The nanobody covered a stretch of β-sheet and its neighbouring loops on a DUF3168 domain-containing protein from Bacillales, a surface that mixed exposed hydrophobic side chains with polar and charged ones. All the structures and binding effects here were computed rather than measured, so any of them may be mistaken.

Target sequence: MIDMLSVIYEKLKTNEVIKAQCGSRIFYYELPETAATDKPFMLIIPMDVPVPVNYGGNTNHSEEYLYQIDVQSHDRKVVKIVQNEIRKELENINLYQQTNGFDEYFNGTKRYVDARRYIGIPFRYQLDTQ

Starting nanobody, numbered straight along the chain rather than by an antibody scheme: QVQLQESGGGLVQPGGSLRLSCAASGFISDFSMMNWVRQAPGEGREWVSSINHDSTRIYYADSVKGRFTIARDNVKNTLYLLMDSLKSDDTAVYYCARSPLYIIRRLDYFDSWGQGTQVTVSS

Structure prediction before any mutation:
Amino acid sequence: MIDMLSVIYEKLKTNEVIKAQCGSRIFYYELPETAATDKPFMLIIPMDVPVPVNYGGNTNHSEEYLYQIDVQSHDRKVVKIVQNEIRKELENINLYQQTNGFDEYFNGTKRYVDARRYIGIPFRYQLDTQ
Amino acid sequence: QVQLQESGGGLVQPGGSLRLSCAASGFISDFSMMNWVRQAPGEGREWVSSINHDSTRIYYADSVKGRFTIARDNVKNTLYLLMDSLKSDDTAVYYCARSPLYIIRRLDYFDSWGQGTQVTVSS
């Protein structure tokens, strides 16, 4: 059993640019109440249950994943820099940025939000023949 | 830019019901949440409930769970809060606000606050 959230987390946590900007502020699903509010952070959100995509034979060995990853900061450049590194890291595991995104400034909080969705089949190139 | 306006508040007896509405002008992205927050006299703001764009993820504060129902109508671009079994502790100004997706309870991340609607529960 593969914990894809842990795979994504480990990939992103070890990236030097992401580590420098977000540190340990990489969270799943929702932002914790105790999280610091003044520094950049990342939120990894599974959007759906993984969808089987190889219906042949008597087993299903491939699943399509959809994640939203939010980066928020008071600094506009930081959200762009971090998201560009996220895109590069996720391409290495066959998760690709969708054309839709969310790029907005929240005036009331003075925070920039860059949210992107990544879709793909992380293990497509290696089918289990069992 | 989203502009929000609450309505439907009023005076009600304990055990009564009210339905609040929050009309939105402007586009509400499916990358965001809609939220209800209340502020009792002399108190800070308290998160009440949140809902995502397609109503598949809904959250309630423990103090209102089982009594309040959040809903949205994307055709009318309107957020609702159906309040049943009202108590004196529910007396507050009720606000709607948006937030980034799955930022729940962290009011310092909420934006586009409406002006609020008063709910008063008294015998």

The first mutant combined Asp30Gln in the binder's CDR1 with Arg105Tyr in CDR3. Asp30 had formed a salt bridge with target Arg117, and Arg105 had paired with target Glu30 and Glu33. Its predicted affinity came out behind that of the start. No reliable pose emerged, but removing complementary charges was a likely cause, with neither swap tested alone.

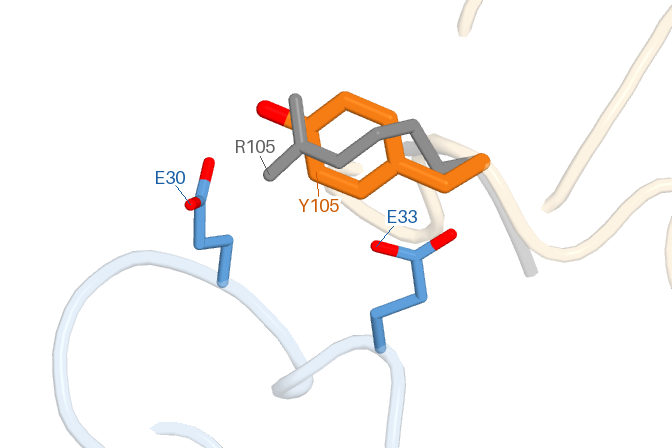
Arg105Tyr, with the old side chain in gray, the new one in orange, and target Glu30 and Glu33 in blue. Dashes in these pictures mark polar contacts in a single prediction; the text follows the consensus of the predictions, so the two can differ.

Next came Phe31Thr with Asp111Thr. Binder Phe31 had rested against target Gln68, Gly101, Phe102, Ala115 and Arg117, while Asp111 in CDR3 had touched target Phe106. With these swaps included, the binder was expected to underperform the start. Its placement was uncertain. Threonine probably could not cover the patch as a phenyl ring did, though either swap could have contributed.

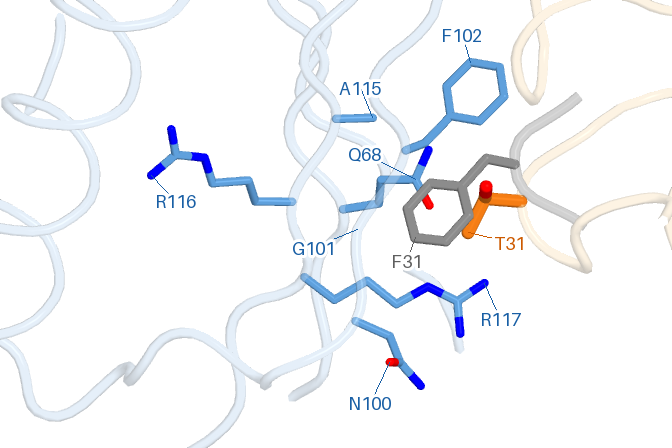
Phe31Thr among target Gln68, Phe102, Ala115 and Arg117.

Tyr109Phe removed the hydroxyl from a CDR3 ring lying against target Leu31, Thr37, Phe41, Gln72 and Arg111. The modelled outcome for target engagement was essentially no change, and tyrosine stayed. Phenylalanine kept those neighbours except Gln72. Binder Arg57 gained a hydrogen bond to the backbone of target Pro46, while binder Asp108 lost its backbone bond to target Arg111. The hydroxyl seemed dispensable.

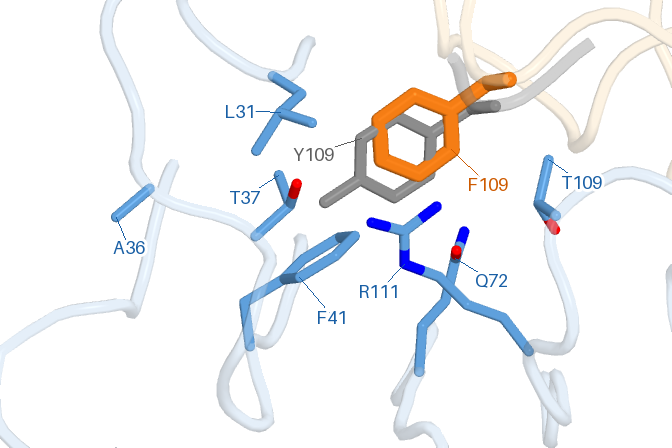
Tyr109Phe beside target Leu31, Thr37, Phe41, Gln72 and Arg111.

Another mutant paired Asp30Gln with Phe31Trp, removing the charge facing target Arg117 and enlarging the ring beside target Phe102. In the predictions, this appeared to compromise binding relative to the start. There was no trustworthy geometry to inspect, so a missing salt bridge and an oversized ring both remained possible causes.

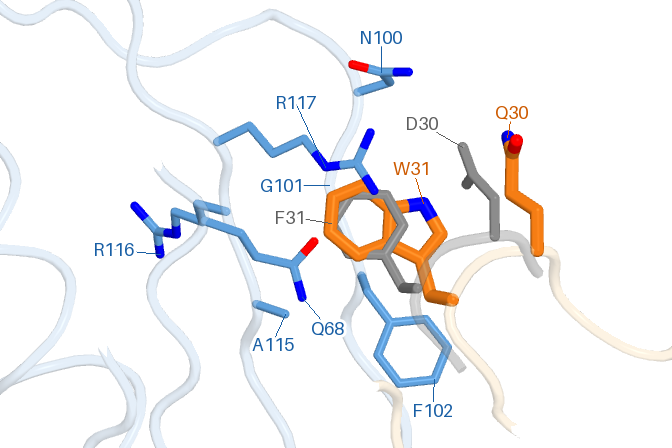
Phe31Trp and Asp30Gln near target Gln68, Phe102 and Arg117.

Phe110Tyr added a hydroxyl to a CDR3 residue that only grazed target Thr109. Set against the start, its computed affinity came out even, and the swap was not kept. Tyrosine made the same glancing contact, presumably too peripheral to matter.

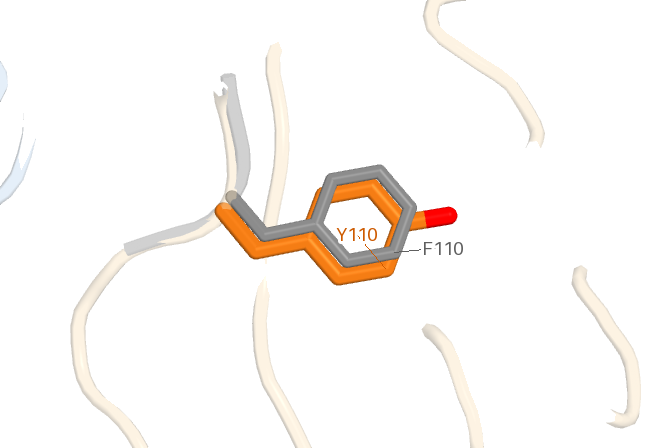
Phe110Tyr, with no target residue close enough to be drawn.

Ser32Asn lengthened a CDR1 side chain that had made no lasting contact with the target. With it included, the binder was predicted to outbind the start, and this became the best design so far. Asn32 settled against target Phe102, alongside binder Ser29 and Phe31. Its extra reach probably let CDR1 cover more of that aromatic ring.

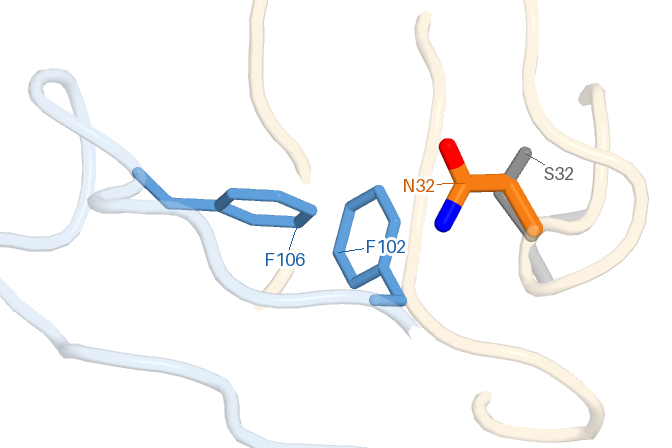
Ser32Asn next to target Phe102 and Phe106.

On that background, Asp111Glu extended a residue that touched target Phe106 and now hydrogen-bonded to the backbone of target Gly108. The predicted outcome for engagement was a loss. Glutamate kept both interactions and added a bond to the backbone of target Thr109, so the contacts did not explain the result.

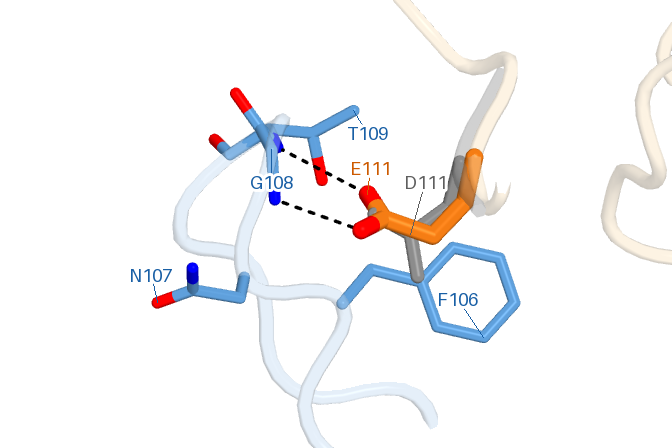
Asp111Glu beside target Phe106, Asn107, Gly108 and Thr109.

Phe31Tyr arrived together with Ile103Asp. Binder Phe31 had occupied the patch around target Phe102, and Ile103 in CDR3 had leaned on target Leu31 and Phe41. As modelled, the pair appeared to compromise binding severely relative to the Asn32 design. Tyr31 kept the ring's contacts and added a hydrogen bond to the backbone of target Asn100, while Asp103 traded hydrophobic packing for a bond to target Gln72. Binder Arg98 also left target Phe106, and binder Asp108 lost its bond to target Arg111. A carboxylate in greasy surroundings was the likelier culprit, though the swaps were not separated.

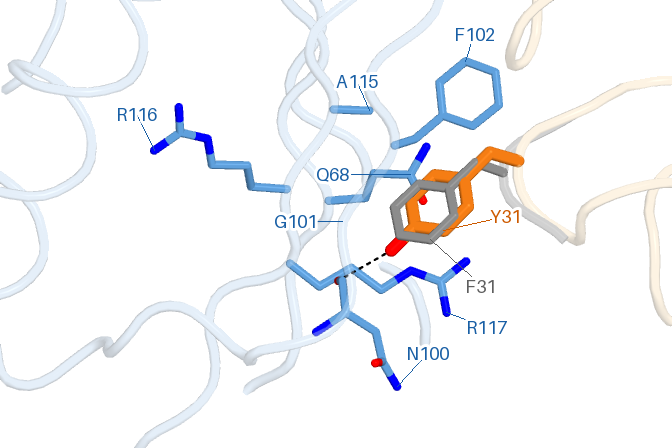
Phe31Tyr among target Gln68, Asn100, Phe102 and Arg117.

Leu101Val with Asp111Tyr shortened the CDR3 residue touching target Met47 and put a ring where aspartate had met target Phe106 and Gly108. Predicted affinity came out far behind the best design so far. The complex could not be placed with confidence, leaving crowding by the tyrosine or a poor fit of the branched valine as guesses.

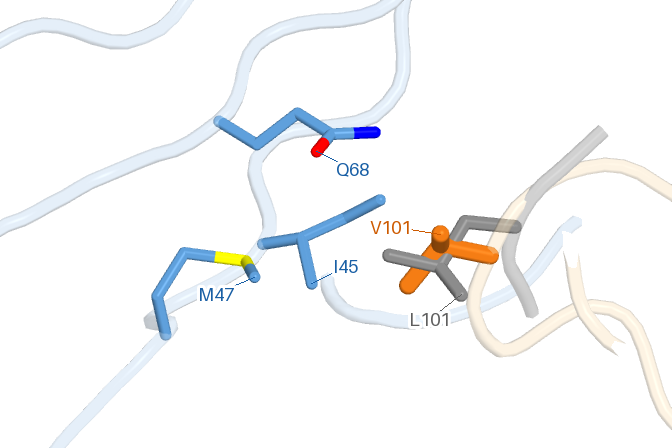
Leu101Val near target Ile45, Met47 and Gln68.

Tyr109Trp, on its own, enlarged the ring bordered by target Leu31, Thr37, Phe41, Gln72 and Arg111. Carrying it, the binder was expected to underperform the best design so far by a wide margin. No dependable pose was found. The simplest inference was that this site lacked room for an indole.

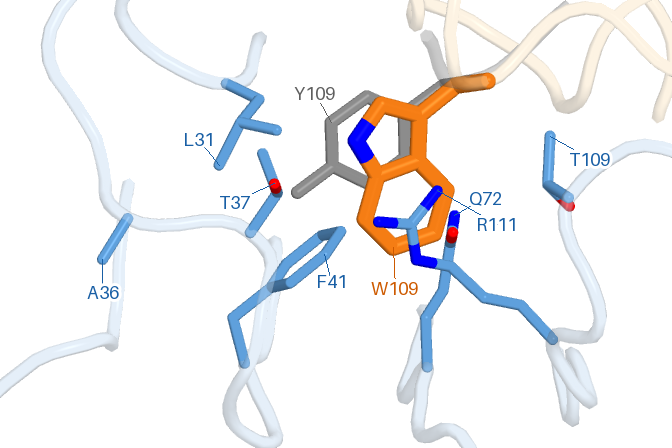
Tyr109Trp beside target Leu31, Thr37, Phe41 and Arg111.

Phe31Gln with Tyr109Asn put amides in place of the binder rings that had covered target Phe102 and Phe41, respectively. The computed outcome was a large loss of engagement against the best design so far. The binding geometry was unresolved, but stripping nonpolar surface from both patches at once was a plausible reason.

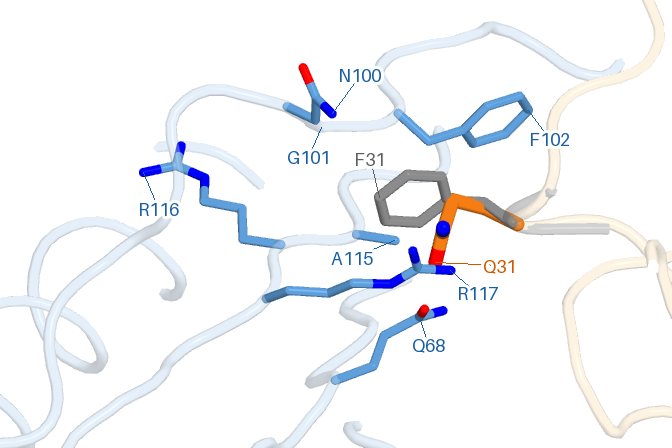
Phe31Gln, laid onto the earlier design's pose, near target Gln68, Phe102 and Arg117.

Leu101Ser with Tyr109Leu changed the binder residue on target Met47 and the ring lying among target Leu31, Thr37, Phe41, Gln72 and Arg111. By prediction, the pair appeared to boost binding, and both swaps joined Asn32 in the best design so far. Ser101 hydrogen-bonded to target Gln68, and Leu109 nestled against target Thr37 and Arg111. Binder Arg57 bonded to the backbone of target Pro46 and binder Pro100 met target Gln72, while binder Asp108 lost its backbone bond. A new polar partner and a more compact hydrophobe may both have helped.

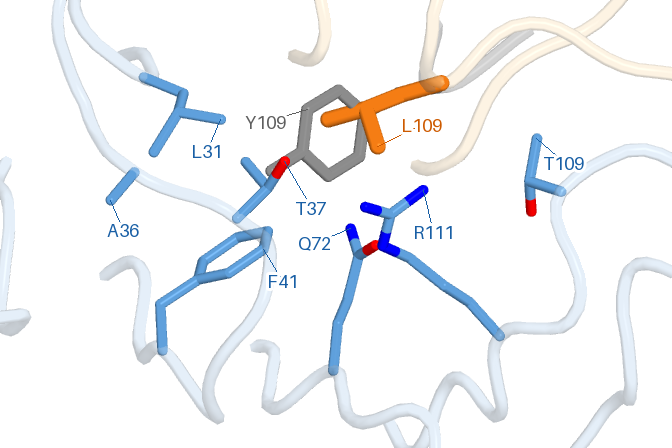
Tyr109Leu among target Leu31, Thr37, Phe41 and Arg111.

Phe31Asp came with Asp108His. Binder Phe31 had by then added target Arg116 to its neighbours, whereas binder Asp108 only brushed target Thr37, Thr109 and Arg111. Modelled affinity came out far behind the best design so far. No convincing pose resulted. Replacing a well-packed ring with a charge looked the more costly change, although histidine could not be cleared.

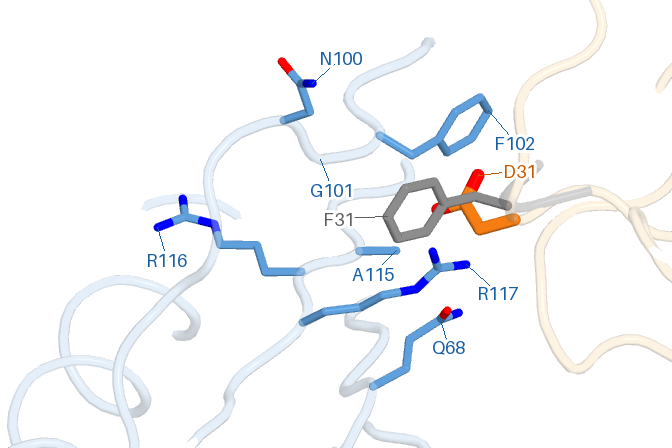
Phe31Asp, laid onto the earlier design's pose, near target Phe102, Ala115, Arg116 and Arg117.

Leu109Phe put a ring back where leucine had touched target Thr37 and Arg111. With this swap, the binder was predicted to underperform the best design so far. Phenylalanine additionally reached target Leu31 and Phe41, but binder Asp111 lost its hydrogen bond to target Gly108. The extra bulk may have changed how CDR3 sat, so that touching more residues did not mean fitting better.

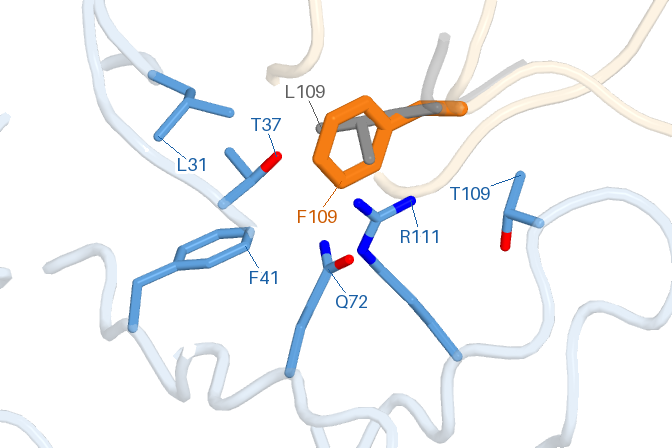
Leu109Phe beside target Leu31, Thr37, Phe41 and Arg111.

Asn32His was combined with His53Trp in CDR2. Asn32 had lain against target Phe102, while His53 had no consistent partner. The predicted outcome for engagement was no real change, and neither swap was carried forward. His32 touched target Phe102 and Phe106, and Trp53 still found no steady contact. Binder Ile103 gained packing on target Phe41, but in CDR1, Ser29 lost target Phe102, Phe31 lost target Arg116, and Asp30 lost its backbone bond to target Arg117. These shifts may have cancelled out.

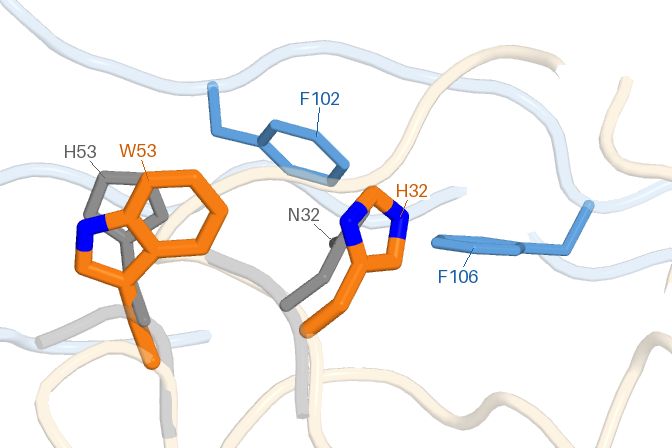
Asn32His and His53Trp, with target Phe102 and Phe106.

Tyr102Gly removed a CDR3 side chain that had rested on target Ile45. In the calculations it appeared to boost binding, and it was kept in the new best design so far. Gly102 made a backbone-to-backbone hydrogen bond with target Leu31. Binder Arg57, Ile103 and Arg105 gained packing on target Tyr29, Phe41 and Glu33, respectively. Glycine's small size and backbone freedom probably let the loop lie closer to the target.

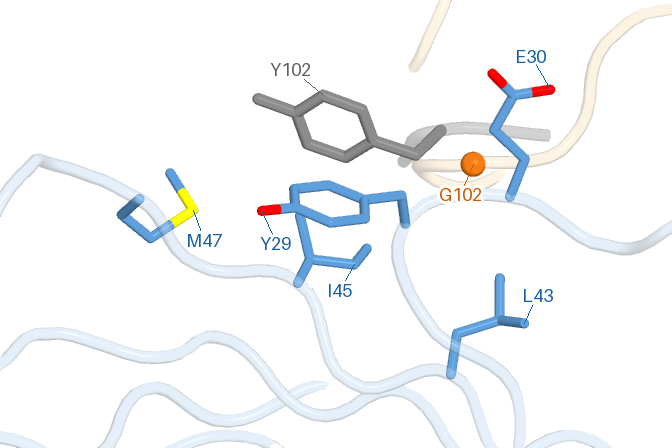
Tyr102Gly near target Tyr29, Glu30, Leu43, Ile45 and Met47.

Leu109Tyr restored the starting residue where leucine now contacted target Thr37, Phe41 and Arg111. Set against the Gly102 design, its predicted affinity came out behind. Tyrosine reached target Leu31 and bonded to the backbone of target Thr37, and binder Asp108 regained its bond to target Arg111. Those gains did not account for the drop, though it agreed with a preference for less bulk here.

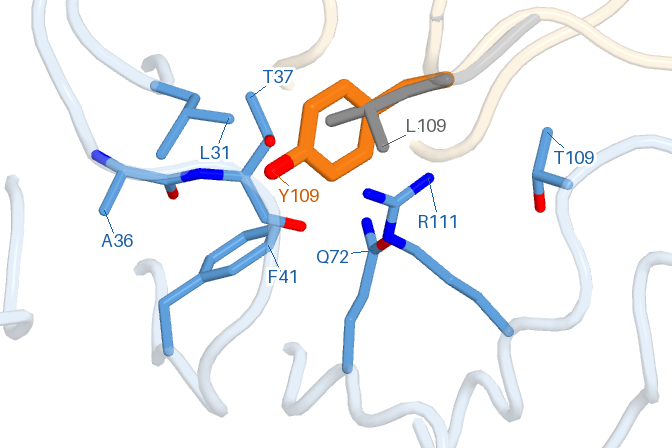
Leu109Tyr among target Leu31, Thr37, Phe41 and Arg111.

Asp111Ile placed a hydrophobe where aspartate had touched target Phe106 and bonded to the backbone of target Gly108. With it, the binder was expected to track the best design so far closely, and aspartate stayed. Isoleucine kept only the Phe106 contact. Binder Arg98 lost its salt bridge to target Glu104 and its packing on target Phe106, and binder Pro100 left target Gln72. Better nonpolar contact may have offset those losses.

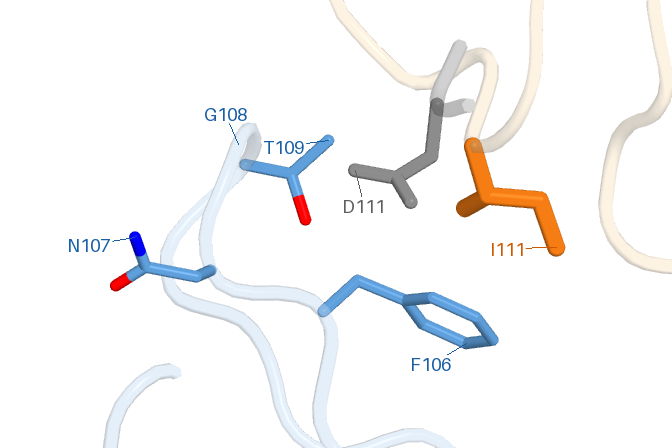
Asp111Ile beside target Phe106, Asn107, Gly108 and Thr109.

The best design overall carried Ser32Asn, Leu101Ser, Tyr102Gly and Tyr109Leu, and was predicted to bind far better than the start, with a confidently modelled interface.

Its sequence: QVQLQESGGGLVQPGGSLRLSCAASGFISDFNMMNWVRQAPGEGREWVSSINHDSTRIYYADSVKGRFTIARDNVKNTLYLLMDSLKSDDTAVYYCARSPSGIIRRLDLFDSWGQGTQVTVSS

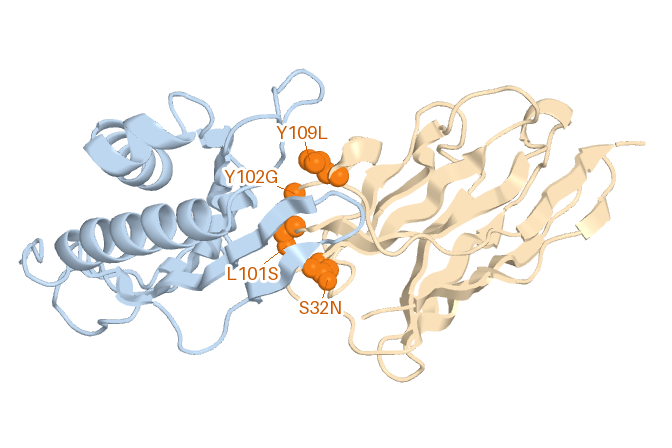
The whole final complex, with the target in pale blue, the binder in pale orange, and side chains that differ from the start as orange spheres.

For this target, the predictions favored a CDR1 that covered the patch around target Phe102, with phenylalanine at binder position 31, a side chain with asparagine's reach at 32, and Asp30 facing target Arg117. Every mutant that altered binder Asp30 or Phe31 fared worse, although each carried a second swap.

In CDR3, they favored a small polar residue at 101 facing target Gln68 (seen only together with the change at 109), glycine at 102 for backbone pairing, and leucine over an aromatic ring at 109. The best design also kept Ile103 on target Leu31 and Phe41, Arg98 paired with target Glu104, and Arg105 and Arg106 on the acidic target loop around Glu33.

The things to avoid were tryptophan at binder position 109, glutamate at 111 (where isoleucine was tolerated) and, judging from paired swaps, carboxylates at 31 or 103 and loss of the charges at 30 and 105. Added contacts alone were a poor guide, and the predictions tended to favor a compact CDR3 that kept its hydrophobic and charged partners.